# Fitting a minibinder to a strand edge and an aromatic patch on a C39 peptidase

This site posed a mixed chemical problem. An exposed strand edge offered backbone hydrogen bonds that demand exact alignment, while beside it lay an aromatic, hydrophobic patch bordered by charged and polar groups. The target was a peptidase C39 family protein from Chryseobacterium, possibly a single domain of it. All structures and binding effects described here were computed, and none was measured.

Target sequence: MLPTDYNKKRAYEIFKIFFQYHEPKKTIVEIDCENLDFITLHSILSSTFEIENEVGKINFDDLINCPLPAITFLHINGGRFVVIKEITGEYVTWNSPQYGEQKNSMNLFKKIYSGLILVPLVL

Starting binder, 69 residues: SRFVRFTEGMDASDEERQRALAEVRADYAARRREAEEAGSEQAVRDADEGERNMIRIKNRFFDYAEAQQ

Modelled complex:
């Protein structure tokens, strides 16, 4: 599998999960993804899917206030992009192509959260 | 509640880039030590891969911010 084919598959799977929460009936079309990073995900979500979004930093203590679903990078198994579904005072629910839906205590999630996030704009 | 956009207010200087990368390396040095103490060769490999990925991601942020100038 060519590196770009791997990145296309990973990006497609991330957006499939993102739209499970954001717009469950949306059909995810073929996407080009040369590099799996926040800039590329931001560009695809904006231009191909026409979802306004922002990429940036939010520290863990402020994460509970961010728009959801959001895409973040976790320090797990060499690094994984995941979709955050829900944040409560007790736990964070997230989902990834590799691990499916996971629920972590706030303390555990804090240890693996990268601080980098892509959030949809609420309009 | 603070959300800092990577393109707004981001210092794209070489100095700030190197500071950010040093922070990543320090963080992953700590994560690598934890993996070593746990005796897990896979966790050590994961920490090293994670460091490479975070460096790549951070460099892409700075490259993008620089291009926006």
């Amino acid at each position: 599998m060519l590196p770009t084919d791997y990145n296309k598959k990973r990006a497609y799977e991330i957006f499939k999960i993102f739209f499970q929460y954001h717009e469950p009936k949306k059909t995810i079309v073929e996407i080009d993804c040369e590099n799996l990073d926040f800039i590329t995900l931001h560009s695809i979500l904006s231009s191909t899917f026409e979802i306004e979004n922002e990429v940036g930093k939010i520290n863990f203590d402020d994460l509970i206030n961010c728009p959801l679903p959001a895409i973040t990078f976790l320090h797990i198994n060499g690094g994984r992009f995941v979709v955050i579904k829900e944040i409560t005072g007790e736990y964070v629910t997230w989902n990834s192509p590799q691990y499916g839906e996971q629920k972590n205590s706030m303390n555990l999630f804090k240890k693996i959260y990268s601080g980098l996030i892509l959030v949809p704009l609420v309009l | 509640s603070r959300f800092v956009r990577f393109t707004e207010g981001m210092d794209a200087s070489d100095e700030e880039r190197q500071r950010a990368l040093a922070e990543v390396r320090a963080d992953y040095a700590a994560r690598r030590r934890e993996a070593e103490e746990a005796g897990s060769e896979q966790a050590v490999r994961d920490a090293d891969e994670g460091e490479r990925n975070m460096i790549r991601i951070k460099n892409r942020f700075f490259d993008y911010a620089e291009a926006q100038q």

The starting binder paired a short strand with target Val55 and Lys57. Its second helix covered target Phe38, Phe73, Phe81 and Leu116, and its first helix reached target His75. Every substitution was made in the binder and judged against the reference, the best design up to that point.

## Trial 1: Arg2Asn

Arg2, in the N-terminal loop, only grazed target Lys57, Ile58 and Asp62. With asparagine there, predicted affinity was higher, and the variant became the reference. Asn2 hydrogen-bonded to target Asp62, which its short amide probably reached more neatly than flexible arginine could.

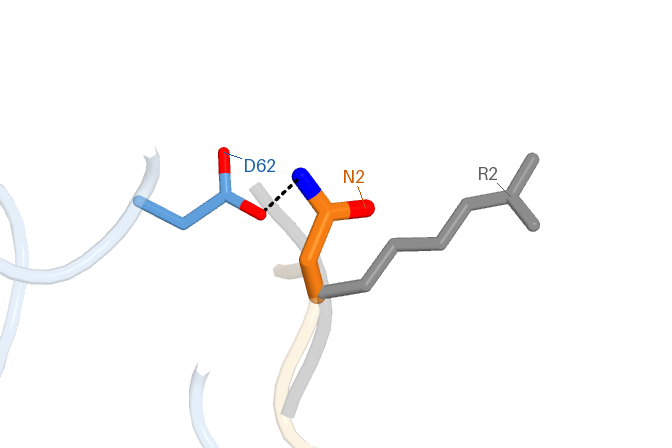
Arg2Asn beside target Asp62, with the old side chain gray, the new one orange and target residues blue. Here and below, any dashes link polar atoms that lie close in one sampled model; the text goes by what most predictions agree on, which may be fewer bonds.

## Trial 2: Asn2Leu/Asn53Leu

Asn2 held target Asp62, and Asn53, in the second helix, hydrogen-bonded to the backbone of target Gly78. The pair scored far below the reference. No reliable placement emerged. Leucine can make neither side-chain hydrogen bond, though the two losses could not be separated.

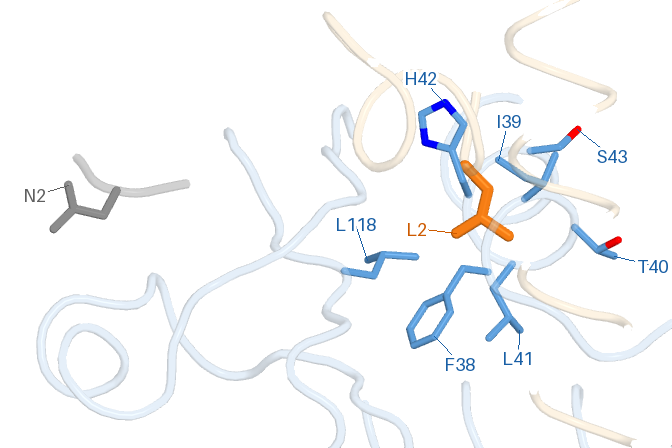
Asn2Leu laid onto the earlier pose, with target residues including Phe38, Ile39 and His42.

## Trial 3: Phe61Trp

Phe61, in the second helix, rested against target Phe38, Ile39, Val55 and Leu116. The modelled interaction got weaker. Tryptophan kept those partners and added target Gly56, but binder Phe6 and Thr7 lost contacts, suggesting that the larger ring crowded the neighbouring strand.

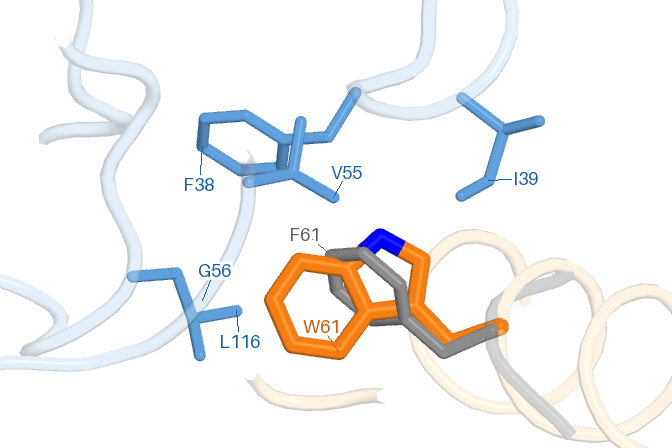
Phe61Trp among target Phe38, Ile39, Val55, Gly56 and Leu116.

## Trial 4: Thr7Asn/Arg31Ala/Glu49Pro

Loop residue Thr7 touched target His42 and hydrogen-bonded to Glu54. Arg31, in the first helix, lay against target His75, and Glu49, in the second, against Gly78. Predicted affinity was far lower, and the binding mode became uncertain. Proline may have disrupted the helix, but any of the three could have contributed.

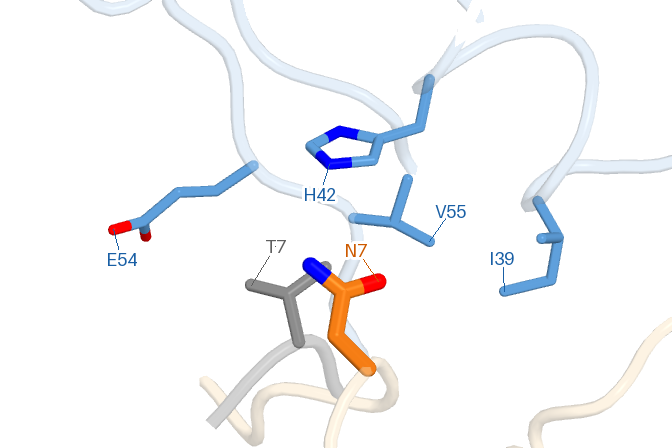
Thr7Asn near target Ile39, His42, Glu54 and Val55.

## Trial 5: Arg31Leu

Here Arg31, the neighbour of target His75, was changed alone. The result was a far poorer predicted binder. Leu31 found no lasting partner, and binder Arg60 lost a hydrogen bond to target Thr40. Leucine probably lacked the reach or flat face needed to meet the histidine ring.

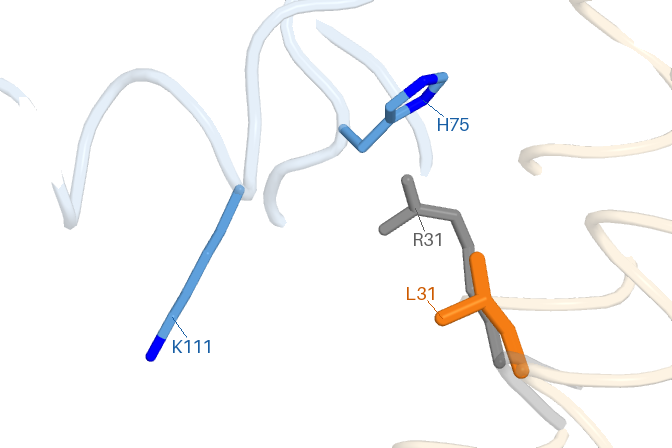
Arg31Leu with target His75 and Lys111.

## Trial 6: Phe3Ile/Ile57Leu

Loop residue Phe3 touched target Glu54, Gly56, Ile58, Ile117 and Val119, while Ile57, in the second helix, met target Phe38, Phe73 and Phe81. This variant scored above the reference and replaced it. Ile3 traded target Ile117 and Val119 for Val55. Leu57 kept the aromatic partners and added target Asp37 and Leu116. A closer fit at either position could explain the gain.

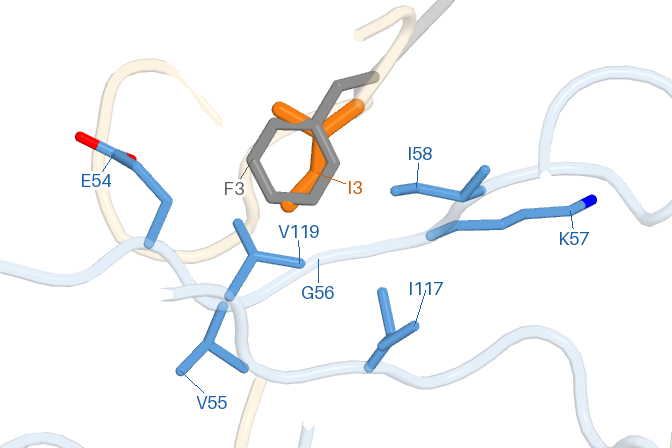
Phe3Ile beside target Glu54 through Ile58, Ile117 and Val119.

## Trial 7: Val4Tyr/Phe61Val

Strand residue Val4 paired through its backbone with target Lys57, and Phe61 covered target Phe38, Ile39, Val55 and Leu116. Predicted affinity was lower. Tyr4 made no persistent contact and Val61 only brushed target Ile39, so both strand pairing and hydrophobic burial appeared to suffer.

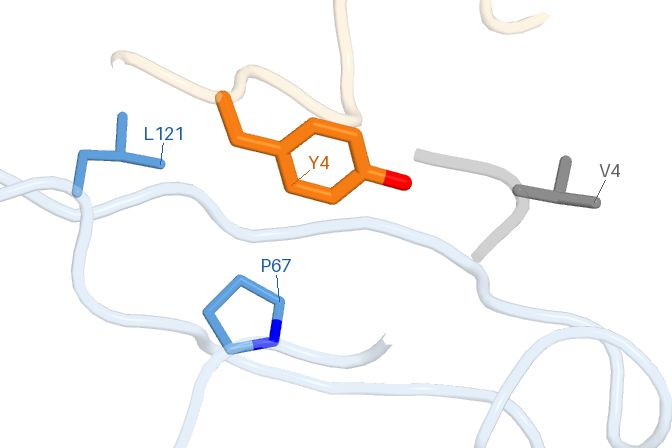
Val4Tyr near target Pro67 and Leu121, with the old binder laid onto the new pose.

## Trial 8: Val4Leu/Gly50Thr

Val4 supplied the backbone link to target Lys57, and Gly50, in the second helix, sat just within reach of target Gly78. The modelled interaction got much weaker, with no dependable binding geometry. Leucine favors strands less than valine does, and threonine may not have fitted so near the target loop.

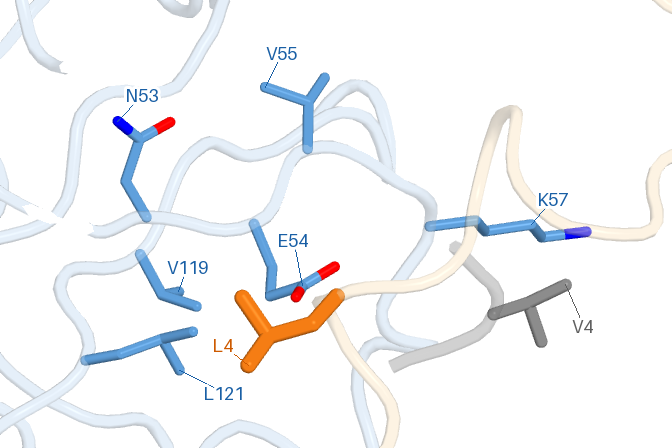
Val4Leu laid onto the earlier pose, with target residues including Glu54, Val55 and Lys57.

## Trial 9: Asn2Tyr/Phe61Tyr

Asn2 lay against target Asp62, and Phe61 occupied the hydrophobic patch. The double tyrosine variant was a poorer predicted binder. Tyr2 reached target Asp62, Asn65 and Pro67, but Tyr61 retained only target Ile39. Its hydroxyl may have been costly to bury, although this was not tested alone.

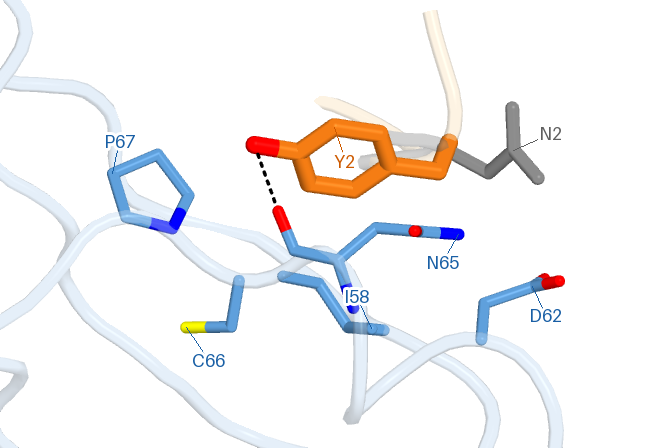
Asn2Tyr with target Ile58, Asp62, Asn65, Cys66 and Pro67.

## Trial 10: Asn53Lys

Asn53 touched target Phe73 and hydrogen-bonded to the Gly78 backbone. Lysine scored far below the reference, and the complex could not be modelled with confidence. A long, charged side chain probably could not reproduce the short amide's bond beside an aromatic ring.

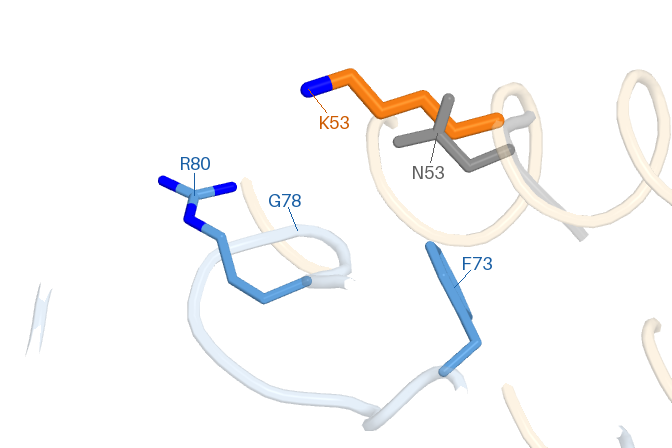
Asn53Lys laid onto the earlier pose, with target Phe73, Gly78 and Arg80.

## Trial 11: Ala20Asp

Ala20, in the first helix, had no regular contact with the target. Predicted affinity was essentially unchanged, and the reference stayed. Asp20 also remained clear of the interface, which likely made its charge harmless.

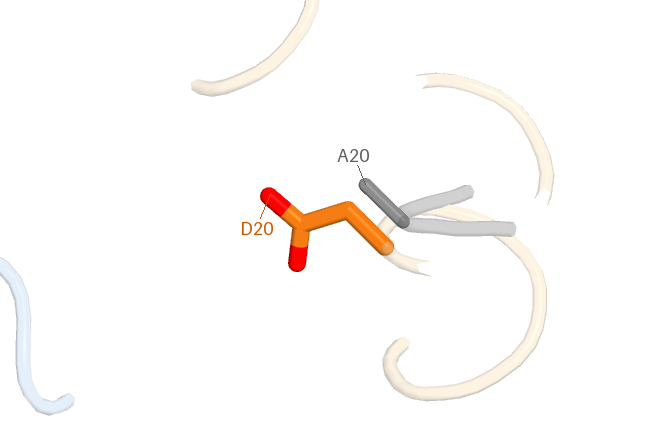
Ala20Asp, with no target residue close enough to be drawn.

## Trial 12: Asn2Ser/Phe6Asn

Asn2 touched target Asp62. Strand residue Phe6 paired with the backbone of target Val55 and contacted Gly56, Lys57 and Leu116. The modelled interaction got weaker. Neither new residue engaged the target steadily, and binder Val4 lost its pairing too. The phenyl ring may have helped hold the strand in place.

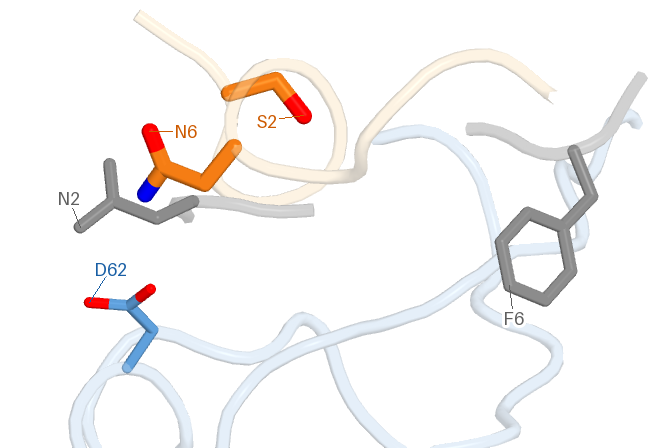
Phe6Asn and Asn2Ser with target Asp62, the old binder laid onto the new pose.

## Trial 13: Met54Pro

Met54, midway along the second helix, lay among target Phe73, His75, Ser114 and Leu116. Proline made a far poorer predicted binder, without a trustworthy docking position. It probably both distorted the helix and vacated the space methionine had filled.

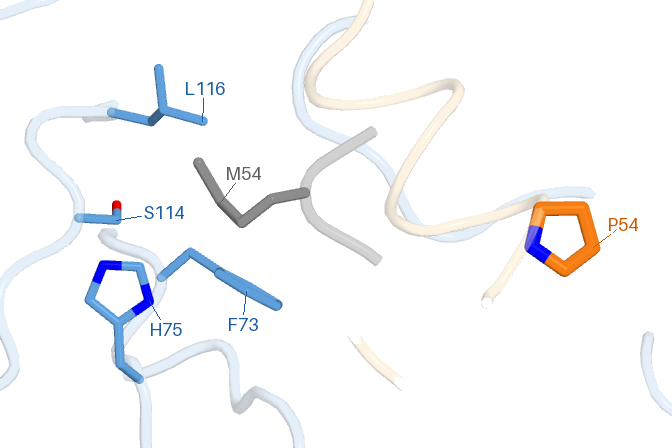
Met54Pro laid onto the earlier pose, with target Phe73, His75, Ser114 and Leu116.

## Trial 14: Ile3Ala/Thr7Gln/Arg60His

Ile3 lay along target Glu54, Val55, Gly56 and Ile58, and Thr7 skimmed the surface nearby. Arg60, in the second helix, touched target Ile39 and formed a salt bridge with Asp37. Predicted affinity was much lower. The binder shifted, Ala3 lost contact, Gln7 stayed marginal, and His60 kept its neighbours without the salt bridge. Both strand pairings disappeared, suggesting that several anchors had loosened together.

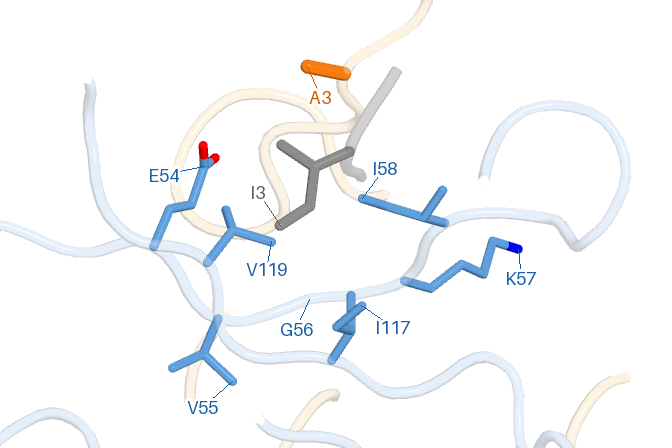
Ile3Ala beside target Glu54 through Ile58, Ile117 and Val119.

## Trial 15: Arg31Gly/Asp46Asn/Leu57Arg

Arg31 hydrogen-bonded to target His75 and the Lys111 backbone. In the second helix, Asp46 touched target Asn77 and Leu57 sat in the aromatic cluster. The variant scored far below the reference, and its placement was unresolved. Burying a charge at position 57 and removing the side chain at 31 were both plausible causes.

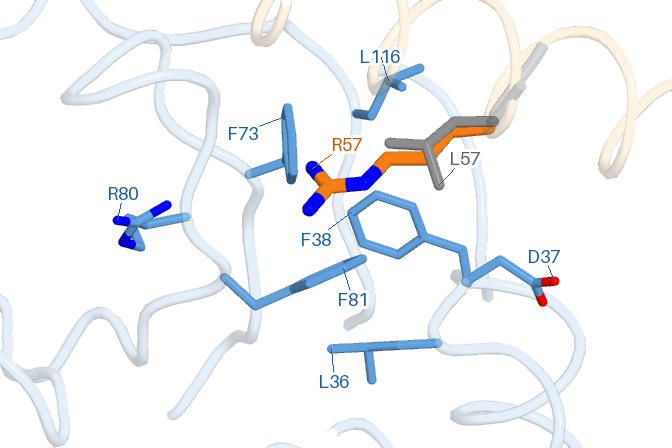
Leu57Arg laid onto the earlier pose, with target residues including Phe38, Phe73, Phe81 and Leu116.

## Trial 16: Ile3Arg/Arg31Trp/Lys58Leu

Ile3 bordered the target strand, Arg31 held target His75 and Lys111, and Lys58, in the second helix, scarcely reached target Leu116. Together the substitutions gave a better predicted binder, which became the reference.

The pose shifted. Arg3 formed a salt bridge with target Glu52, touched His42 and paired with the Val55 backbone. Binder Arg5 now paired with target Val55 and Lys57, replacing the backbone bonds of binder Val4 and Phe6, while Asn2 left target Asp62. Trp31 kept contact with target His75, and Leu58 met target Lys57 and Leu116. The new strand register, the broad ring and the removal of a positive charge near target Lys57 may each have helped.

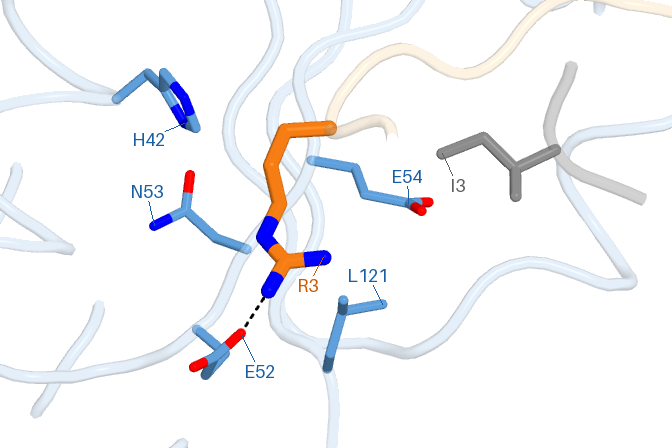
Ile3Arg with target residues including His42, Glu52 and Glu54, the old binder laid onto the new pose.

## Trial 17: Asn2Ser/Phe61Leu

Asn2 now only grazed target Glu54, while Phe61 contacted target Val55, Gly56, Lys57 and Leu116. The pair scored about level with the reference, which was retained. Ser2 had no stable partner, and Leu61 kept target Val55 and Gly56. Binder Met54 and Leu57 picked up target Leu116, perhaps compensating for the lost ring.

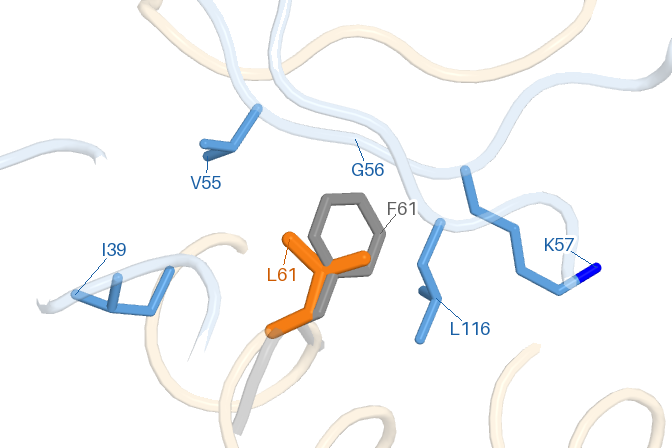
Phe61Leu with target Ile39, Val55, Gly56, Lys57 and Leu116.

## The final design and what the predictions favor

The best design came from trial 16 and differed from the start by Arg2Asn/Phe3Arg/Arg31Trp/Ile57Leu/Lys58Leu. Its interface was modelled with confidence, and its predicted affinity was far higher than that of the starting binder.

Final sequence: SNRVRFTEGMDASDEERQRALAEVRADYAAWRREAEEAGSEQAVRDADEGERNMIRLLNRFFDYAEAQQ

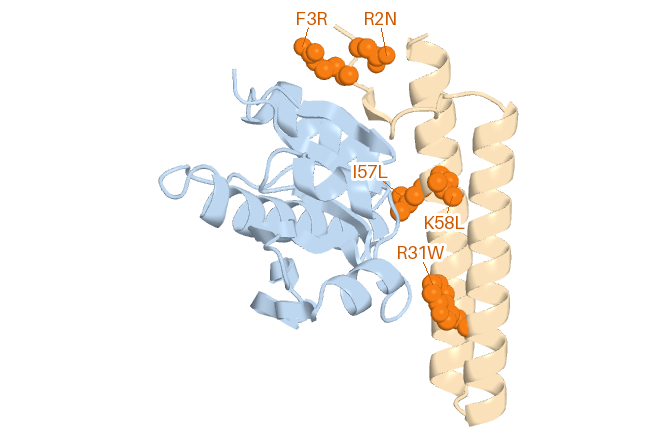
The final complex, with the target pale blue, the binder pale orange and side chains that differ from the start as orange spheres.

The predictions favored a binder strand paired with target Val55 and Lys57. In the final register, binder Arg3, Arg5 and Thr7 supplied those backbone bonds, and the arginines also formed salt bridges with target Glu52 and Glu54.

Along the second helix, they favored nonpolar side chains over the patch formed by target Phe38, Phe73, Phe81 and Leu116: methionine at binder position 54, leucine at 57 and 58, and phenylalanine at 61, where leucine was tolerated in the final pose. At the rim, the preferred designs kept binder Asn53 for the target Gly78 backbone, Arg60 for target Asp37, and a large, flat-ended arginine or tryptophan at 31 for target His75.

Designs predicted to bind less well lost strand pairing, put proline in the second helix, replaced Asn53 or shortened residue 31. Others carried a charge at 57, or tryptophan, tyrosine or valine at 61. Many of these substitutions came in combinations, so the firmest warnings are those tested alone: Arg31Leu, Asn53Lys, Met54Pro and Phe61Trp.